Editing an antibody Fv against Sda

The target is the sporulation histidine kinase inhibitor Sda from Shouchella.

Target sequence: MKTLSDNILIEACKNAIKLNLDPDFIHLLLKECQRRNISISHHLNGNDRQVLDKTWSEKEEDSTYERF

Starting Fv, numbered sequentially along each chain: VH: EVQLQQSGAELVRPGASVKLSCTASGFTITKYDIHWVKQRPEQGLEWIGRIDLEEDDIRYAPKFQDKATITADTSSNTAYLQLSSLTSEDTAVYYCTREKFGLPGSVAYWGQGTTLTVSS VL: DIQMTQTTSSLSASLGDRVTISCRASQDVNDYLNWYQQKPDGTVKLLIYYANYLRSGVPSRFSGSGSGTDYSLTISNLEQEDIATYFCQQSTGGTGTFGGGTKLEIK

Predicted starting complex, target first:
């Protein structure tokens, strides 16, 4: 992952988000973007930004349970 | 449910060392970085550092580089913060935190805090 | 080493007001900017991540804006429960530096 060019990494992030790939894999890709100070939202169109937002929100909900 | 359970309050003398613990449940600490945050009485939040077990990378804020040691035990799903050469400046609440999915460093889950008092 | 500055340390406002809290980074943080609320009881919650994304469960009267080095948190229609201290934090490189905080009080 560290050896990928910035362009290849950005395309990998975009595709992983669009295709709703494994959350742990998406997490690793986004982590590498952040390490490089790449703002992935600047490289996404409106539809892809909405998918990213949904991905962030859905994973968070999966990690939280209501208490009864 | 993501939870971070921290060890109980500590009262220690100047010059000693202390090791605070943070046991995670609902996730594994190998997949999400654990961050440590300090808050002195009536003061703001200070980022101490974080441990990345996937990359075997530990980072500290410059202020804490000679003060703090962050470790983890994956078999018990527990992270630790050791503080050395304690002074009154180390009297604070210490939080362990877990980052949000997909956004390292955005600390979404907070432990209850451990109060450390350094007193002669 | 990135410095985060919240020049306003305390702010007084009335219920129903719109308040804006500012945060400045010493260098470009590329939208890796988060906002936290700390209630008087000490409880800390993430409100806004990635400059302007609202965390699930946070009231929509909270919003984030800004880019580069200059960021803001806006609270519309201020409520009693919004009495808290608000911190910005940069998280570039997966690390974090907090601003000094802005204490919000009701007149």
């Amino acid at each position: 992952m560290k050896t990928l060019s910035d362009n290849i990494l950005i395309e990998a992030c975009k595709n992983a988000i669009k295709l709703n790939l494994d959350p742990d894999f998406i997490h690793l890709l986004l982590k590498e973007c952040q390490r490089r100070n790449i703002s992935i939202s600047h490289h996404l169109n409106g539809n892809d930004r909405q998918v990213l937002d949904k991905t962030w929100s859905e994973k968070e909900e999966d990690s939280t349970y209501e208490r009864f | 449910e993501v939870q971070l359970q921290q060890s109980g309050a500590e009262l220690v003398r100047p010059g000693a060392s202390v090791k605070l613990s943070c046991t995670a449940s609902g996730f594994t600490i190998t997949k999400y970085d654990i961050h440590w945050v300090k808050q002195r009485p009536e003061q703001g939040l200070e980022w101490i550092g974080r441990i990345d077990l996937e990359e075997d990378d530990i980072r500290y804020a410059p202020k804490f580089q000679d003060k703090a040691t962050i470790t983890a035990d994956t078999s018990s799903n527990t992270a630790y913060l050791q503080l050395s050469s304690l002074t009154s400046e180390d009297t604070a609440v210490y939080y362990c935190t877990r980052e949000k999915f997909g956004l390292p460093g955005s600390v979404a889950y907070w432990g209850q805090g451990t109060t450390l008092t350094v007193s002669s | 080493d990135i410095q985060m500055t919240q020049t306003t340390s305390s702010l007084s406002a009335s219920l129903g007001d719109r308040v804006t809290i500012s945060c400045r980074a010493s260098q470009d943080v590329n939208d890796y900017l988060n906002w936290y609320q700390q209630k008087p009881d000490g409880t800390v919650k993430l409100l806004i991540y990635y400059a302007n994304y609202l965390r699930s469960g946070v009231p929509s009267r909270f919003s984030g804006s800004g880019s580069g080095t200059d960021y803001s948190l806006t609270i519309s229609n201020l409520e009693q429960e919004d009495i808290a201290t608000y911190f910005c934090q940069q998280s570039t490189g997966g690390t974090g530096t907090f601003g000094g905080g802005t204490k919000l009080e009701i007149k």

Every structure and outcome here comes from computational prediction, with no binding measured.

Round 1. Entry for the VH F101→W / VH L103→F variant. Predicted verdict: equivalent binder. In CDR-H3, VH W101 adds a hydrogen bond to the backbone of target P23 but gives up the phenylalanine's packing on target T55 and W56. VH F103 rests on target W56, as the leucine does. Gains and losses seem to cancel, and the parent sequence stands.

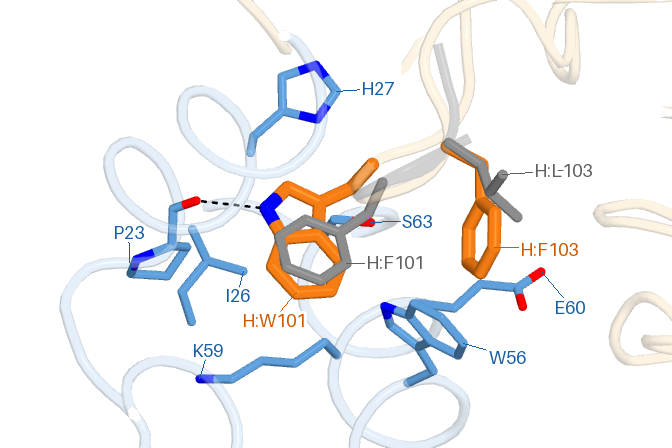
VH F101→W / VH L103→F near target P23, H27 and W56, with old side chains gray, new ones orange and target residues blue. Each close-up shows one of several predicted models, with close polar atoms joined by dashes; only those that persist from model to model count as bonds in the text.

Round 2. Introduce VH V107→L / VH Y109→F and the model gives an improvement in binding. VH Y109 only grazes the target, whereas phenylalanine, lacking the hydroxyl, packs against target E60 and Y65. That may explain the gain, though VH L107, which like the valine makes no lasting contact, could act indirectly. Both edits enter the parent sequence.

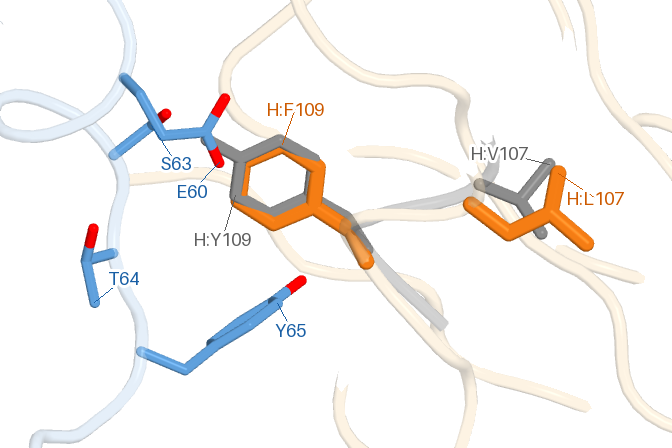
VH V107→L / VH Y109→F with target E60, S63, T64 and Y65.

Round 3. As I read the prediction, VH G102→Y / VL Y50→K is a loss for binding. VH Y102 packs widely, from target P23 to W56, where glycine offers just a backbone hydrogen bond to target H27. VL K50 still bonds to target S39 but loses the tyrosine's bonds to the target I40 and S41 backbone. Either crowding in CDR-H3 or those missing bonds could be responsible. Neither edit is kept.

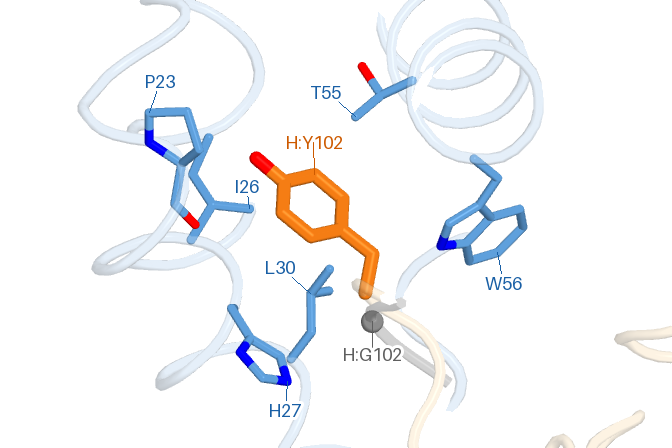
VH G102→Y with target P23, I26, H27, L30, T55 and W56.

Round 4. The VL V29→T / VL S56→V variant's predicted affinity sinks below that of the parent sequence. VL 29 skims target N37 either way. Valine at VL 56 touches target S57 but has no hydroxyl to continue the serine's hydrogen bond to target E61. VL N30 and D31 also lose bonds, so weaker polar anchoring is a plausible cause. The edits are dropped.

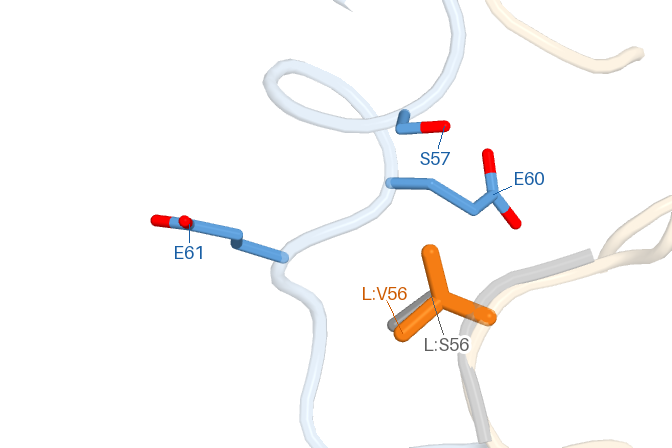
VL S56→V with target S57, E60 and E61.

Round 5. Carrying VH G102→I / VL Y32→F / VL Y53→F, the modelled complex appears less stable than with the parent sequence. VH I102 trades the backbone bond to target H27 for packing on target L30 and W56. VL F32 cannot bond to the target I38 backbone, while VL F53 keeps the tyrosine's packing. As in round 3, enlarging VH G102 coincides with VH K100 losing its packing on target W56, which suggests limited room. The parent sequence stays.

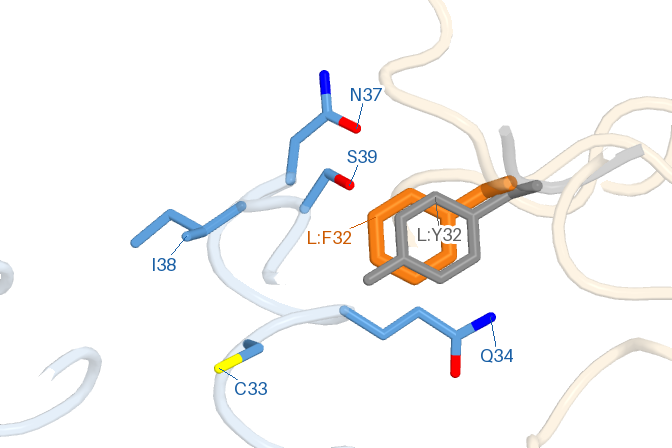
VL Y32→F with target Q34, N37 and I38.

Round 6. For the VH A108→G / VL Y53→E variant, the computed strength of binding shrinks. VL Y53 lies across target R49, D53 and W56. Glutamate forms a salt bridge with that arginine but also sits near the aspartate, so repulsion and the missing ring may outweigh the bridge. VH G108 loses the alanine's faint touch on target E60. Both edits are discarded.

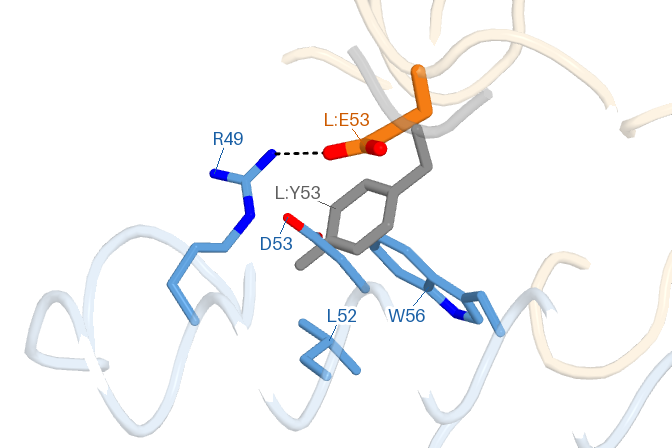
VL Y53→E with target R49, L52, D53 and W56.

Round 7. Entry for the VH K31→V / VH F109→D / VL Y32→F variant. Predicted verdict: improved binder. VH K31 has no steady contact by now, and valine only brushes target K59. VH D109 abandons the packing on target E60 and Y65, and VL F32 exchanges its bond to target I38 for packing on target N37. These contacts hardly explain a gain, but the pose shifts, bringing backbone bonds from VH G102 to target W56 and from VL D28 to target N37. All three edits carry forward.

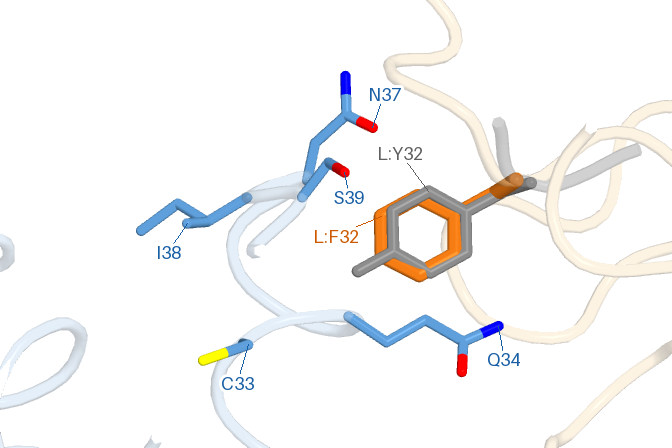
VL Y32→F with target C33, Q34, N37, I38 and S39.

Round 8. Introduce VH K100→V / VH F101→N / VL F32→S and the model gives a steep decline in binding. In the parent sequence, VH K100 packs against target W56 and bonds to its backbone, VH F101 contacts target H27, S57 and K59, and VL F32 covers target Q34, N37 and I38. The variant cannot be placed reliably, so its contacts are unknown. Shrinking all three side chains probably removes too much interface, and the edits are dropped.

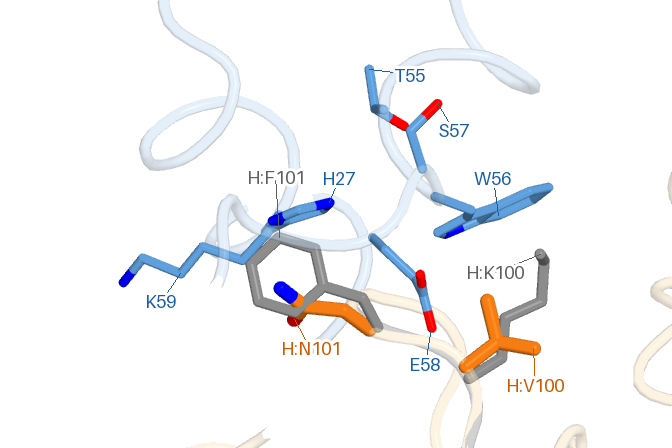
VH K100→V / VH F101→N, overlaid on the pose of the parent sequence, with target H27, W56, S57 and K59.

Round 9. As I read the prediction, VH D109→Y / VL F32→Y is a heavy loss for binding. VL Y32 regains the bond to the target I38 backbone but leaves target N37. VH Y109 merely grazes target E60, E61 and S63, where aspartate makes no steady contact. The pose moves, undoing VH K100's packing on target W56 and VL contacts with target N37, which may explain the drop. The parent sequence is unchanged.

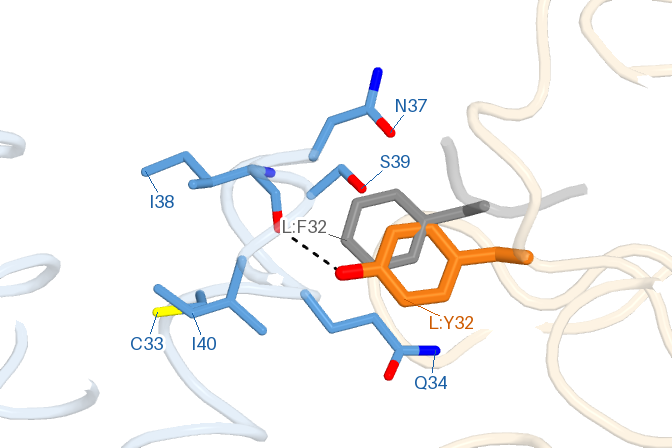
VL F32→Y with target Q34, N37, I38 and S39.

Round 10. The VH V31→R / VL F32→Y variant's predicted affinity rises above that of the parent sequence. The long VH R31 side chain reaches target Y65, packing and hydrogen bonding where valine cannot. VL Y32 keeps the phenylalanine's packing and adds bonds to the target Q34 and I38 backbone, while VH Y32 gains one to target E58. Since round 9 shares the VL edit, its loss more likely reflects VH Y109 or that pairing. Both edits are adopted.

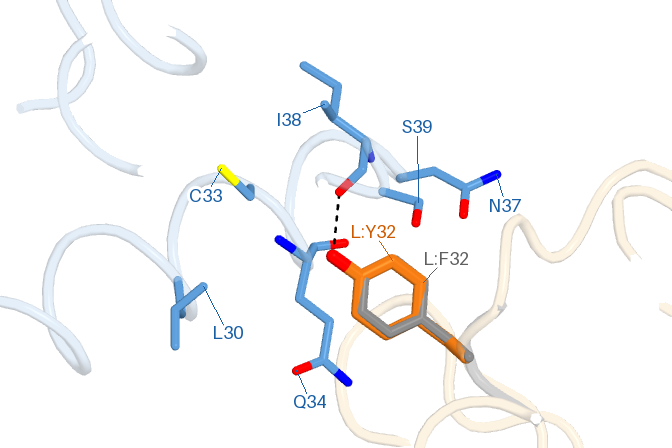
VL F32→Y with target L30, Q34, N37 and I38.

Round 11. Carrying VH P104→M / VL Y53→P, the modelled complex appears far less stable than with the parent sequence. VH M104 preserves the proline's contacts with target K31 and Q34 and adds target R35. VL P53 barely reaches target R49 and D53 and leaves W56. Losing that aromatic cover is a likely cost, though moving prolines may also disturb both loops. Neither edit is kept.

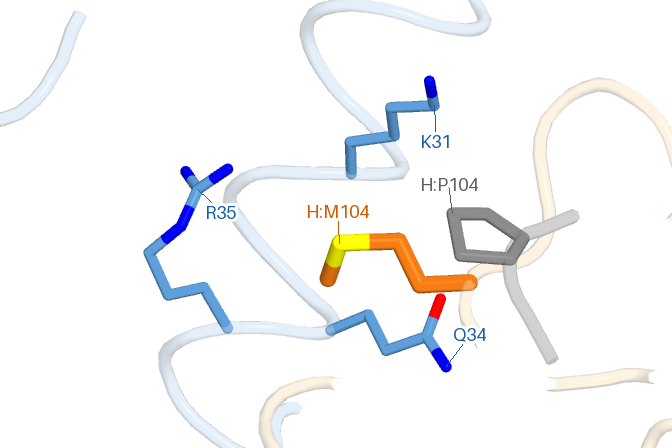
VH P104→M with target K31, Q34 and R35.

Round 12. For the VH R98→H / VL D31→T variant, the computed strength of binding shrinks sharply. VL T31 retains the aspartate's hydrogen bond to target S39 but not its packing. VH 98 has no steady target contact either way, so any effect there is presumably on CDR-H3 shape. The pose shifts and the two backbone bonds gained in round 7 disappear. The parent sequence stands.

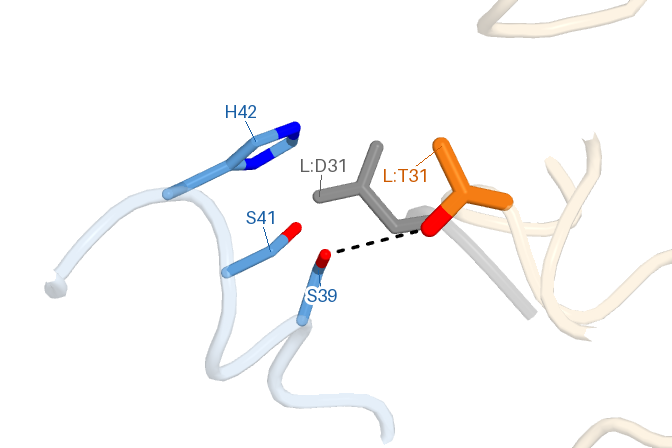
VL D31→T with target S39, S41 and H42.

Round 13. Entry for the VL V29→I / VL D31→S variant. Predicted verdict: severely impaired binder. VL I29 skims target N37 as valine does, while VL S31 loses both the bond and the packing on target S39. Together with round 12, this suggests that aspartate fits this polar patch better than a small hydroxyl side chain, although neither round isolates it. The edits are discarded.

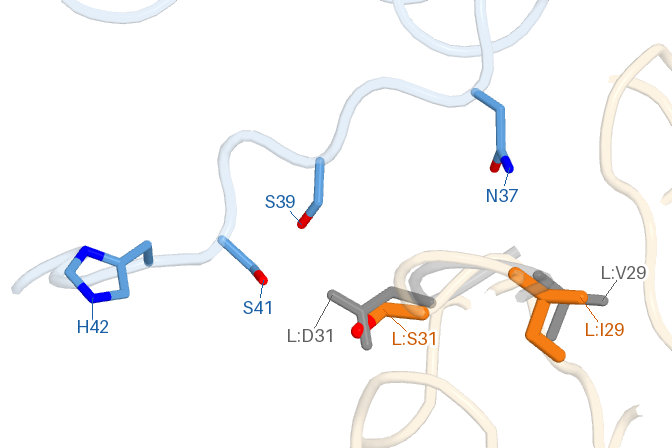
VL V29→I / VL D31→S with target N37, S39 and S41.

Round 14. Introduce VH R31→H / VL S91→L / VL T92→K and the model gives a decline in binding. VH H31, apparently too short, loses the arginine's hold on target Y65, and VH Y32 lets go of target E58. In CDR-L3, VL L91 keeps the backbone bond to target Q34 and VL K92 packs more closely on target N37, seemingly without compensating. None is carried forward.

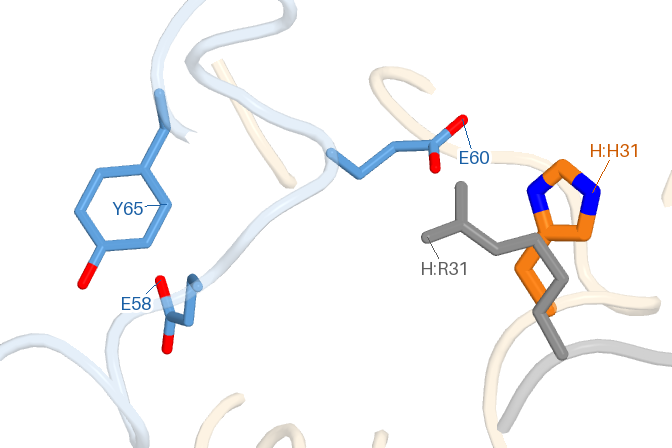
VH R31→H with target E58, E60 and Y65.

Round 15. As I read the prediction, VH Y32→E / VL G93→V is a loss for binding. Glutamate at VH 32 forfeits the tyrosine's bond to target E58 and sits near target E66, probably a poor match for this acidic stretch. VL V93 loses the glycine's light touch on target Q34. The parent sequence remains.

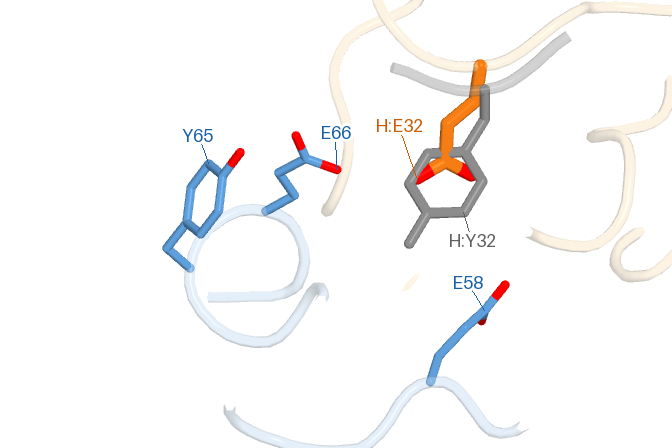
VH Y32→E with target E58, Y65 and E66.

Round 16. The VH G26→D / VH F27→W / VL G93→P variant's predicted affinity stays about level with that of the parent sequence. The two VH positions give up only marginal contact with target Y65. VL P93 packs on target Q34 and R35, more than glycine manages, while VH F101 slips off target W56. The exchange looks even, and the edits are not adopted.

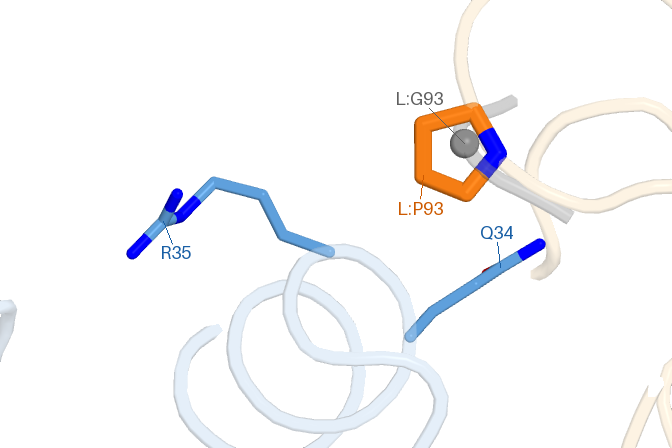
VL G93→P with target Q34 and R35.

The best design comes from round 10 and is predicted to bind far better than the start, with a confidently modelled interface. Its net edits are VH K31→R / VH V107→L / VH Y109→D.

Final sequence: VH: EVQLQQSGAELVRPGASVKLSCTASGFTITRYDIHWVKQRPEQGLEWIGRIDLEEDDIRYAPKFQDKATITADTSSNTAYLQLSSLTSEDTAVYYCTREKFGLPGSLADWGQGTTLTVSS VL: DIQMTQTTSSLSASLGDRVTISCRASQDVNDYLNWYQQKPDGTVKLLIYYANYLRSGVPSRFSGSGSGTDYSLTISNLEQEDIATYFCQQSTGGTGTFGGGTKLEIK

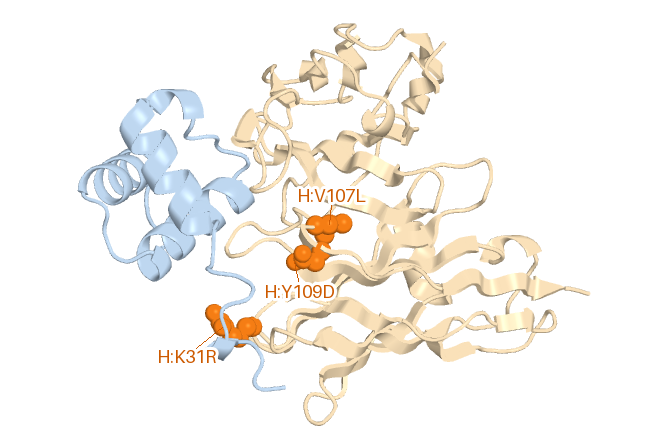
The whole final complex, with the target pale blue, the binder pale orange and side chains that differ from the start as orange spheres.

The predictions favor a binder that surrounds target W56, using the long side chain of VH K100, hydrophobic VH F101 and L103, a small VH G102, and the rings of VL Y49, Y50 and Y53. Along target Q34 to S39, they favor VH P104 and hydrogen-bonding partners at VL N30, D31 and Y32, though phenylalanine can serve at VL 32. Toward the target's C-terminal end, they favor a long arginine at VH 31 for target Y65 and a tyrosine at VH 32 for target E58.

With the caution that every edit comes in combination, the predictions argue against bulk at VH 102, a return to tyrosine at VH 109, shrinking VH 100, VH 101 and VL 32 together, removing the ring at VL 50 or 53, and replacing VL D31 with serine or threonine. They also disfavor placing acidic side chains beside target D53 or E66.